A nanobody against a PadR family transcriptional regulator

Target, a PadR family regulator from Bacillota: MDGHDARKPNAPCVQGRMAKFMEPCLLLLLRGQRSHGYELMERLGDLGFEGTSSDMATLYRTLRQLEDDGMVLSEWEEGSQGPKKRVYELTEDGLILLENWALVIKENRDRLARFLVKYEQ

Starting nanobody: DVQLVESGGGLVHPGGSLRLSCAASGRTLRIFVLGWFRQAPGKDREFVAAIIGSRGRTYYADSVQGRFTISRDNDKNSVYLQMNSLKPEDTAVYYCAASLTSEGGSDAEEYVYWGRGTQVTVSS

The predicted pose of the binder on its target:
Amino acid sequence: MDGHDARKPNAPCVQGRMAKFMEPCLLLLLRGQRSHGYELMERLGDLGFEGTSSDMATLYRTLRQLEDDGMVLSEWEEGSQGPKKRVYELTEDGLILLENWALVIKENRDRLARFLVKYEQ
Amino acid sequence: DVQLVESGGGLVHPGGSLRLSCAASGRTLRIFVLGWFRQAPGKDREFVAAIIGSRGRTYYADSVQGRFTISRDNDKNSVYLQMNSLKPEDTAVYYCAASLTSEGGSDAEEYVYWGRGTQVTVSS
């Protein structure tokens, strides 16, 4: 009998690294700075992403969704030799979304801190 | 904080139409996702539709695709659900929900603000 524990749909903390955190991180990295997708993945490494093929796929999917929603703009880099690369930049609406994420993240940080206080008592 | 108030529910015959409205009020951050959920007696709450971002991308549950239309008016901070070709199985309490971030989609647990609901009854 192969054991399959039913997983609750609302247990995201057992999923892969940072997948639900990709969007706010990309918005943060694009604040005031245009970047290519590869540059963004490299800079995400400073925030804990490992640059796996799964992370790269999630990055480009997230950027496309942000662009479809009007939070990011992109264009092909002009004058380059070799494979053309997209350059991304944050819109005004994207900055507002980033500010919303900061509020949500601060709230979650505070909840986690309260948990640790109780655990260590 | 954000308050959501639904209106427009009621009793309608099968094949009829209703238009639900949801008004957001309060001194608020820009709402990124607005959605509709519904719950029939004895059943789990289910996703109906959502509208996302400033460009207004829309998503629908399969059961309502082609019959329901979600729209928003950012100036009035309101969302609407036009329900056409109503069926008895559409009978439920309909809830408006909002998220400040893109995490709202079809997953109810990702919505932060909820209305009190409005009853829709489709019956002969």
């Amino acid at each position: 009998m192969d054991g399959h524990d039913a997983r609750k749909p609302n247990a995201p903390c057992v999923q892969g690294r940072m997948a639900k955190f990709m969007e706010p991180c990309l918005l943060l990295l694009l604040r005031g700075q245009r970047s290519h997708g590869y540059e963004l993945m490299e800079r995400l490494g400073d925030l804990g992403f490992e640059g796996t093929s799964s992370d790269m796929a999630t990055l480009y999917r997230t950027l496309r969704q942000l662009e479809d929603d009007g939070m990011v703009l992109s264009e092909w880099e002009e004058g380059s030799q070799g494979p053309k690369k997209r350059v991304y930049e944050l819109t005004e609406d994207g900055l507002i979304l980033l500010e919303n994420w900061a509020l949500v993240i601060k709230e979650n940080r505070d909840r986690l801190a309260r948990f640790l206080v109780k655990y260590e008592q | 904080d954000v308050q959501l108030v639904e209106s427009g529910g009621g009793l309608v015959h099968p094949g009829g139409s209703l238009r639900l409205s949801c008004a957001a009020s309060g001194r608020t951050l820009r709402i990124f996702v607005l959605g509709w959920f519904r719950q029939a007696p004895g059943k789990d709450r289910e996703f109906v539709a959502a509208i996302i971002g400033s460009r207004g991308r829309t998503y629908y549950a399969d059961s309502v695709q082609g019959r329901f239309t979600i729209s928003r008016d950012n100036d009035k901070n309101s969302v609407y659900l036009q329900m056409n070709s109503l069926k008895p199985e559409d009978t439920a309490v309909y809830y408006c929900a909002a998220s400040l971030t893109s995490e709202g989609g079809s997953d109810a647990e990702e919505y932060v603000y909820w209305g009190r609901g409005t009853q829709v009854t489709v019956s002969s």

The site was a largely helical surface. Its middle was formed by the target's Met71, Ile96, Leu97, Asn100, Trp101, Leu103 and Val104. Beside these ran an acidic stretch, Glu67, Asp68 and Asp69, with Asp93 nearby, while Arg17, Lys20, Arg61 and Glu107 added charges at the margins. Both chains are numbered sequentially, without an antibody numbering scheme. None of these binders was made or assayed, so all structures and binding effects are predictions.

The first step changed the binder's arginine 55 to lysine. In CDR2, the arginine hydrogen-bonded to the backbone of the target's Glu67 and Asp68 and lay against Asp68, Asp69 and Gly70. Predicted binding was about the same, and the starting design remained the current lead. Lysine still rested on Asp69 and Gly70 without those hydrogen bonds, so a long, positive side chain may have been enough.

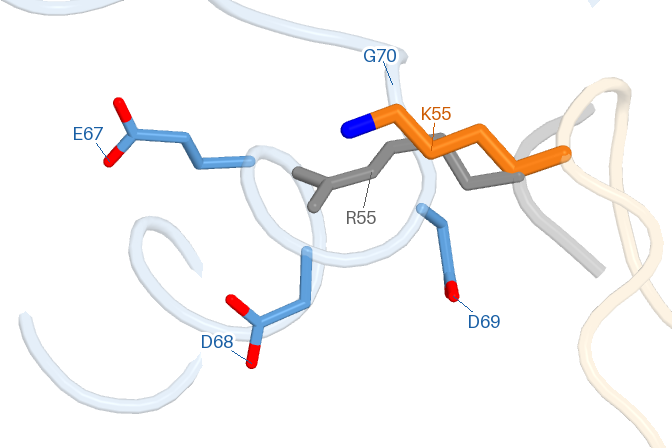
Arginine 55 to lysine beside the target's Glu67 to Gly70, with the old side chain gray, the new one orange and target residues blue. Here and below, any dashes link polar atoms that lie close in one sampled model; the discussion ignores those that don't recur across predictions.

The next step combined leucine 29 to glutamate in CDR1 with glutamate 109 to tryptophan in CDR3. Neither original residue had a steady hold on the target. The variant was expected to grip about as tightly as the current lead and was set aside. Glu29 only grazed the target's Ile96 and Trp109 found no lasting partner, consistent with a neutral result.

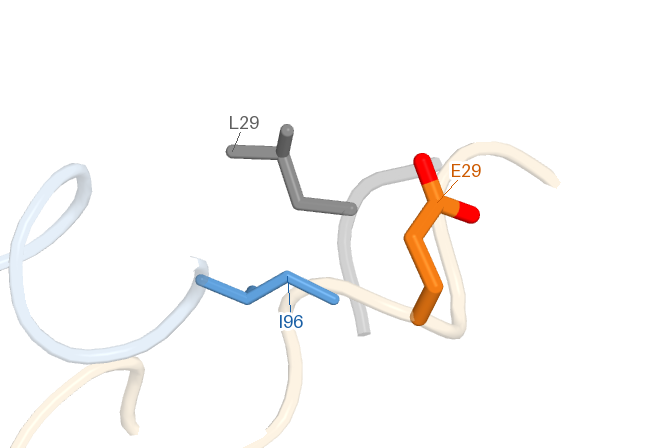
Leucine 29 to glutamate near the target's Ile96, with the old binder laid onto the new pose.

Arginine 30 to tyrosine altered a CDR1 residue whose backbone hydrogen-bonded to the target's Asn100. In silico, affinity declined relative to the current lead, and the model could not place the variant reliably. Tyrosine could supply the same backbone bond, so the cost perhaps lay in losing a flexible, positive side chain near an acidic surface.

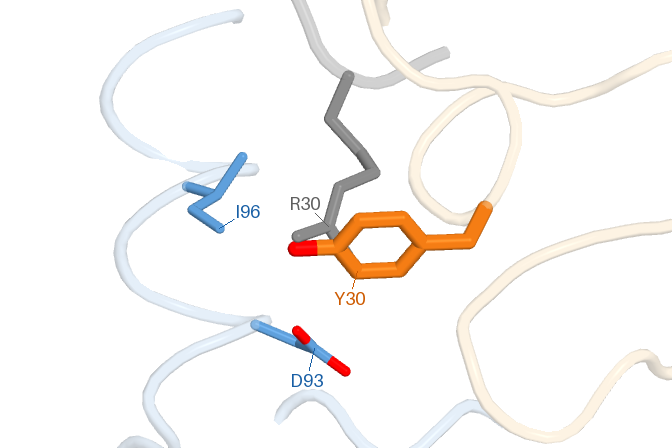
Arginine 30 to tyrosine near the target's Asp93 and Ile96, with the variant laid onto the earlier pose.

Phenylalanine 32 to proline replaced a CDR1 ring that sat on the target's Met71 and Leu97. Computed binding was worse than that of the current lead, with no dependable pose. Proline probably could not cover that hydrophobic patch, and it may also have distorted the loop.

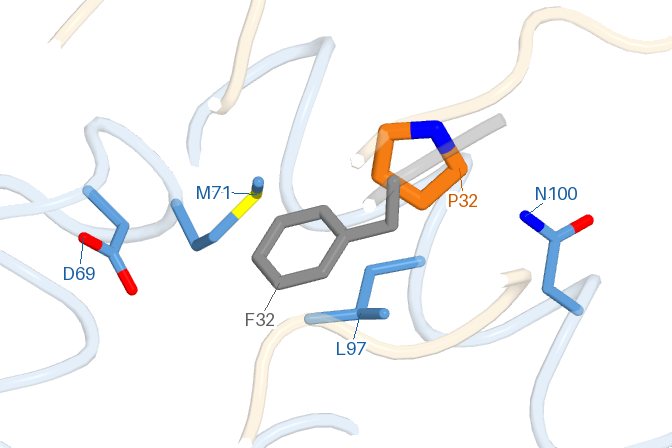
Phenylalanine 32 to proline, with the target's Asp69, Met71, Leu97 and Asn100.

Phenylalanine 32 to tyrosine addressed the same ring over Met71 and Leu97. Versus the current lead, this variant was predicted to be the stronger binder, and it took over. The ring kept its packing while the added hydroxyl hydrogen-bonded to the target's Asp69. Tyrosine seemed to suit a spot where a hydrophobic patch met an acidic edge.

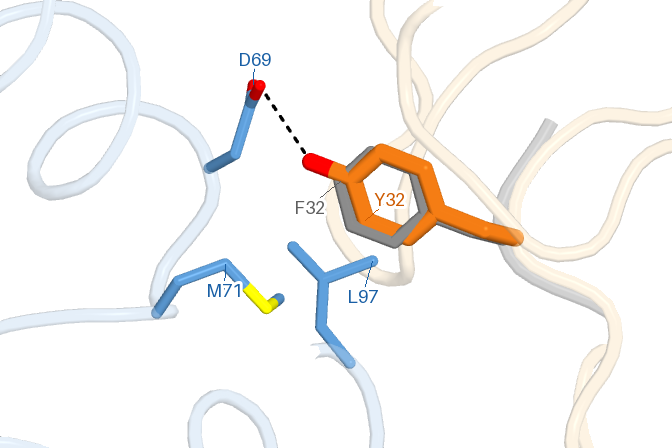
Phenylalanine 32 to tyrosine, with the target's Asp69, Met71 and Leu97.

Arginine 55 to tyrosine was then paired with threonine 101 to serine. The arginine bonded to the backbone of the target's Glu67 and leaned on Asp69 and Gly70, while the CDR3 threonine lay against the target's Trp101 and Val104. Predicted binding was much weaker, and no trustworthy pose emerged. The pair removed both a positive charge near the acidic stretch and a methyl group near hydrophobic residues, and either loss could have been responsible.

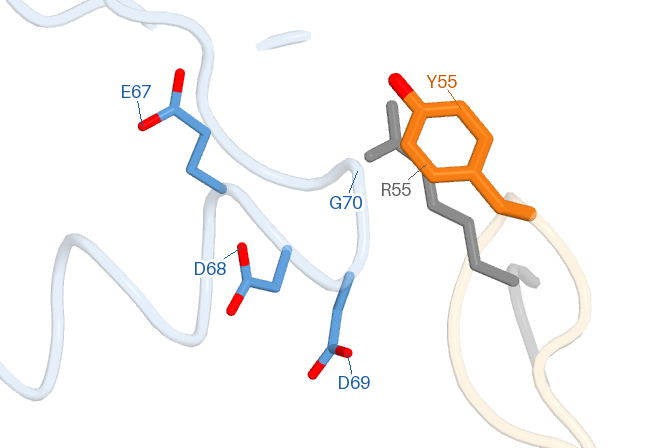
Arginine 55 to tyrosine beside the target's Glu67 to Gly70.

Glycine 105 to tyrosine put a ring at a CDR3 position with no regular target contact. The variant was expected to grip far more loosely than the current lead, and its placement was uncertain. The contacts did not explain this, although replacing a glycine can change the shapes available to a loop.

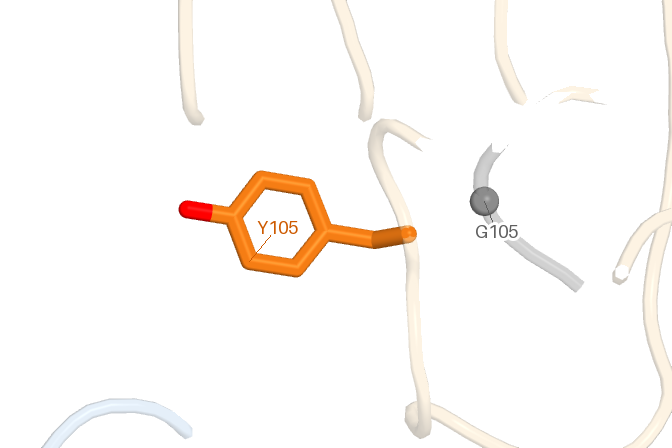
Glycine 105 to tyrosine, with no target residue close enough to draw.

Serine 54 to glycine removed a CDR2 side chain that hydrogen-bonded to the target's Asp93. In silico, affinity fell steeply, and the binder found no convincing position. The small hydroxyl may have anchored the loop, which glycine would also have made floppier.

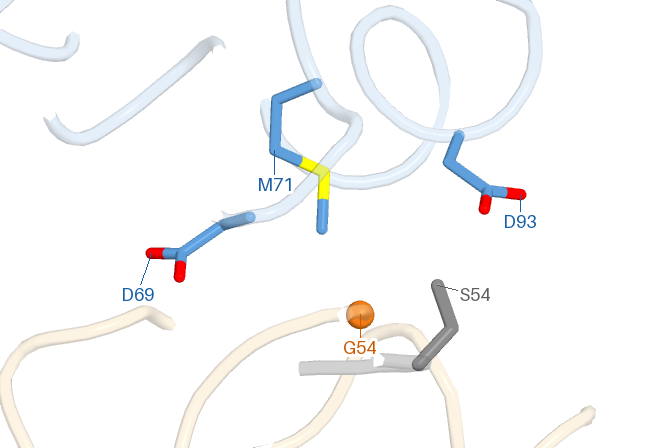
Serine 54 to glycine, with the target's Asp69, Met71 and Asp93.

Arginine 57 to histidine changed a CDR2 residue that lay along the target's Gln65 and formed a salt bridge with Asp69. Computed binding was far worse than that of the current lead, again without a reliable pose. Histidine is shorter and mostly uncharged, so it probably could not sustain the bridge.

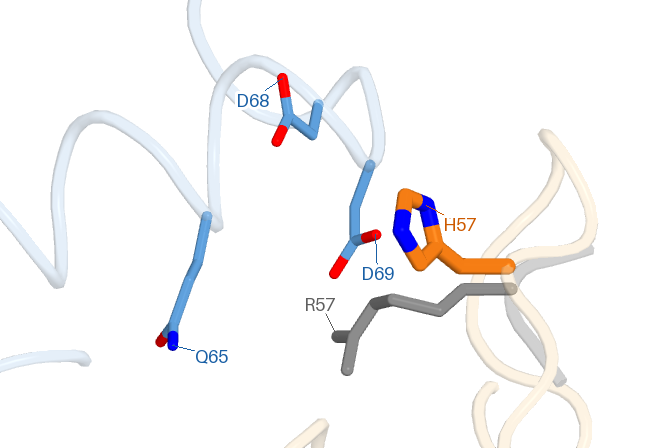
Arginine 57 to histidine, with the target's Gln65, Asp68 and Asp69.

Glutamate 110 to tryptophan involved a CDR3 residue with no steady partner on the target. Versus the current lead, the variant was predicted to be the weaker binder. Tryptophan made no lasting contact either, leaving the cause unclear, though the glutamate may have felt some attraction to the target's Arg17 and Lys20.

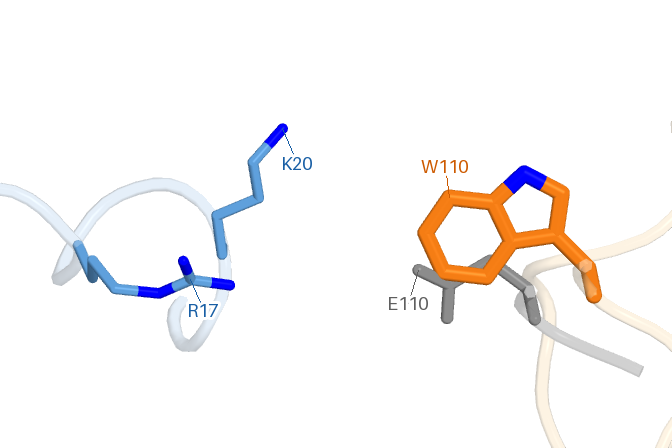
Glutamate 110 to tryptophan, with the target's Arg17 and Lys20.

Arginine 57 to aspartate reversed the charge of the residue that met Gln65 and paired with Asp69. Predicted binding was much weaker, and the complex could not be modelled with confidence. Aspartate would be expected to repel Asp69. Taken with histidine, this suggested that the position needed reach and positive charge in this pose.

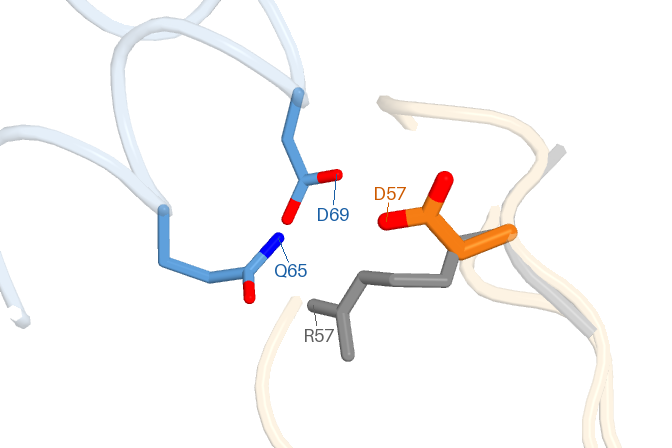
Arginine 57 to aspartate near the target's Gln65 and Asp69, with the variant laid onto the earlier pose.

The following step made threonine 28 to asparagine in CDR1 together with glycine 105 to tyrosine. Neither original residue touched the target consistently. The variant was expected to grip more tightly than the current lead, and both mutations were carried forward. Asn28 settled against the target's Asn100, hydrogen-bonding through both side chain and backbone, while Tyr105 made no steady contact.

The pose also shifted. The binder's Tyr32 gained packing on Leu66 and Asp69, and Ser54 formed a backbone bond with Asp69. In exchange, Leu29 left Leu103, Arg30 lost its bond to Asn100, and Arg55 stopped packing on Asp69. Since Tyr105 alone had fared so poorly, Asn28 probably made the difference, but it was never tried by itself and the two may have acted together.

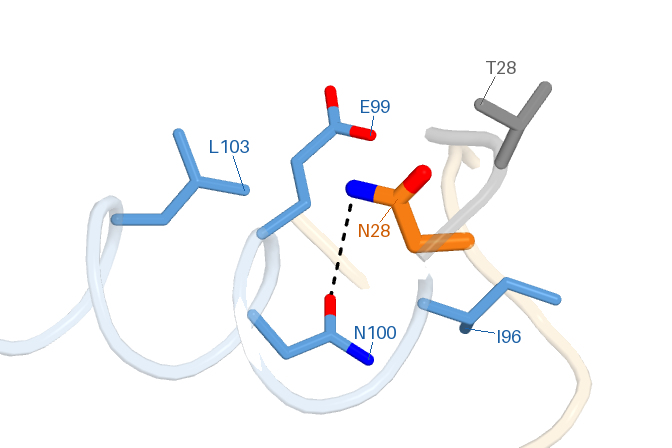
Threonine 28 to asparagine near the target's Ile96, Glu99, Asn100 and Leu103, with the old binder laid onto the new pose.

Tyrosine 32 to phenylalanine took the hydroxyl off a residue that now packed against the target's Leu66, Asp69, Met71 and Leu97 and hydrogen-bonded to Asp69. In silico, affinity dropped sharply, and no credible pose remained. The starting design had managed with phenylalanine, so the shifted arrangement may have depended more heavily on that hydrogen bond.

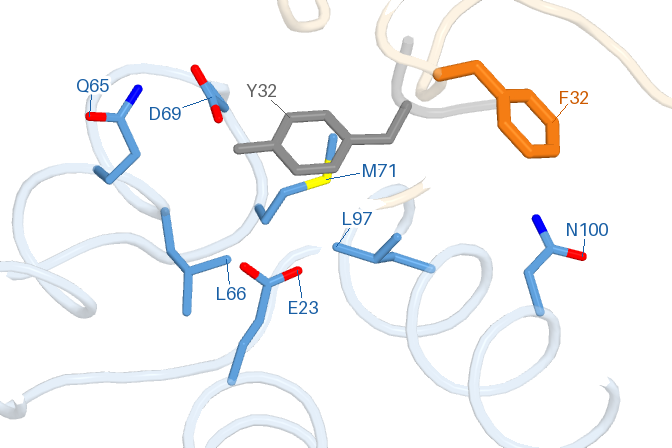
Tyrosine 32 to phenylalanine, with target residues including Leu66, Asp69, Met71 and Leu97.

Glutamate 103 to aspartate shortened a CDR3 side chain that formed a salt bridge with the target's Arg61. Computed binding was on par with that of the current lead, which was kept. Asp103 had no steady partner, but an unfavorable approach between the binder's Asp1 and the target's Glu107 also disappeared. The changes may have offset each other, or the bridge may have been worth little.

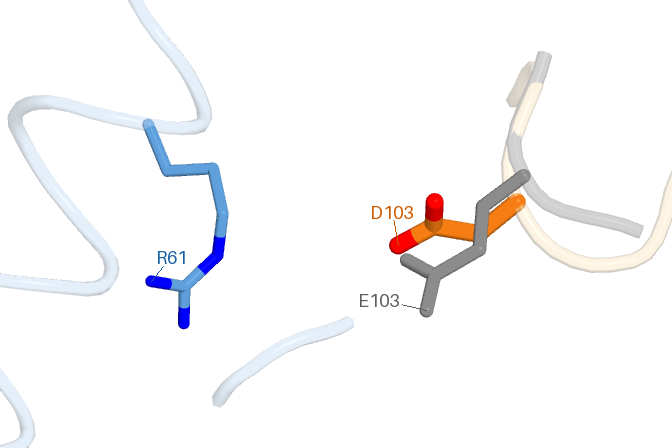
Glutamate 103 to aspartate, with the target's Arg61.

Isoleucine 52 to lysine changed a CDR2 residue that only brushed the target's Asp69. Versus the current lead, the variant was predicted to be the stronger binder, and it was adopted. Lysine lay against Asp69 and formed a salt bridge with it, plausibly a better match for a carboxylate than a hydrocarbon side chain. The pose moved again, and this may have contributed too. The binder's Arg27 reached Leu103 and paired with Glu107, and Ile31 came onto Met71, while Asn28 lost its backbone bond and packing with Asn100 and Arg30 left Ile96.

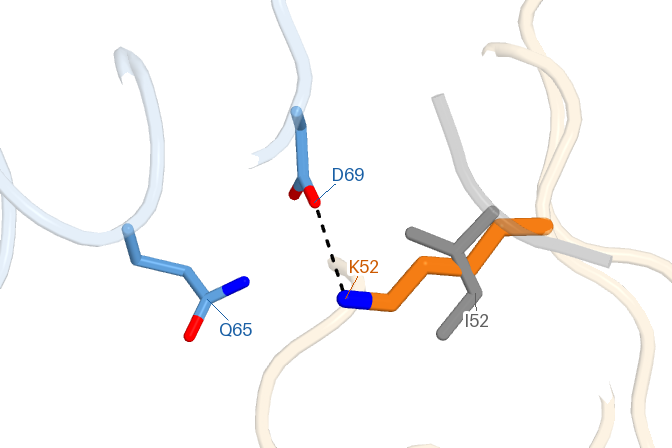
Isoleucine 52 to lysine, with the target's Gln65 and Asp69.

Glutamate 103 to aspartate was tried again in this background, where the glutamate only skimmed the target's Arg61. Predicted binding was essentially unchanged, and the mutation was not kept. Asp103 rested against Gln65 instead. Both comparisons suggested that the length of this acidic side chain mattered little.

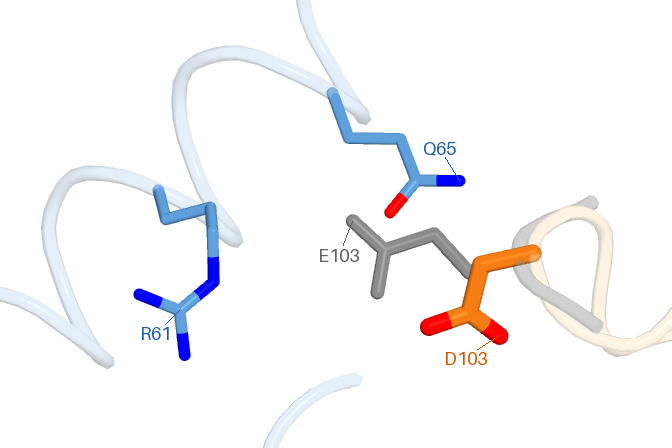
Glutamate 103 to aspartate, with the target's Arg61 and Gln65.

The best design therefore carried threonine 28 to asparagine, phenylalanine 32 to tyrosine, isoleucine 52 to lysine and glycine 105 to tyrosine. It was predicted to bind far better than the start, although its modelled interface was only moderately certain.

Its sequence: DVQLVESGGGLVHPGGSLRLSCAASGRNLRIYVLGWFRQAPGKDREFVAAIKGSRGRTYYADSVQGRFTISRDNDKNSVYLQMNSLKPEDTAVYYCAASLTSEGYSDAEEYVYWGRGTQVTVSS

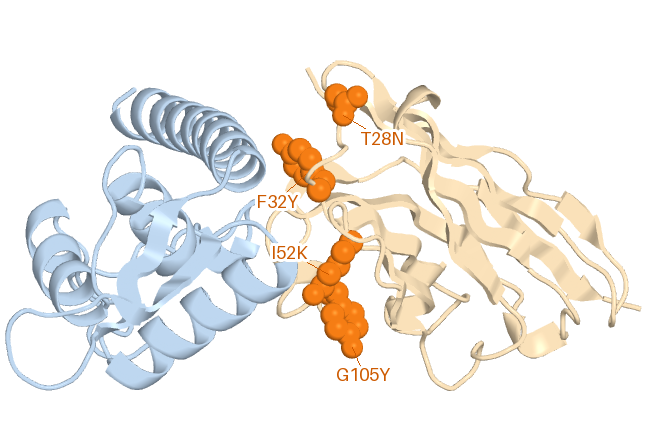
The whole final complex, with the target pale blue, the binder pale orange and side chains that differ from the start as orange spheres.

Overall, the predictions favored a binder that met the target's acidic stretch with positive charge and hydrogen-bond donors. In the final model, the binder's Lys52, Ser54, Arg55 and Ser102 converged on Asp69. Tyrosine was preferred at position 32, though it ended up bonded to Asn100, so its exact partner is uncertain. Arg57 was sensitive to replacement in an earlier pose but was no longer among the final contacts.

The middle of the site was covered by the binder's hydrophobic Ile31 and Leu100, which between them spanned Met71, Ile96, Leu97, Trp101 and Val104, with Val112 and Tyr113 also on Val104. Around it, the binder's Arg27 paired with Glu107, Arg30 with Asp93, Glu109 with Arg17 and Glu110 with Lys20. Several of these contacts appeared as the pose moved and were not probed afterward, and the binder's Asp1 again sat unfavorably near Glu107.

The predictions argued against proline or phenylalanine at binder position 32, glycine at 54, histidine or aspartate at 57, aromatic replacements for Arg30 or Glu110, and Tyr105 without Asn28. What they favored was hydrophobic cover in the middle, complementary charges around it, and a hydroxyl-bearing ring where the two kinds of surface met.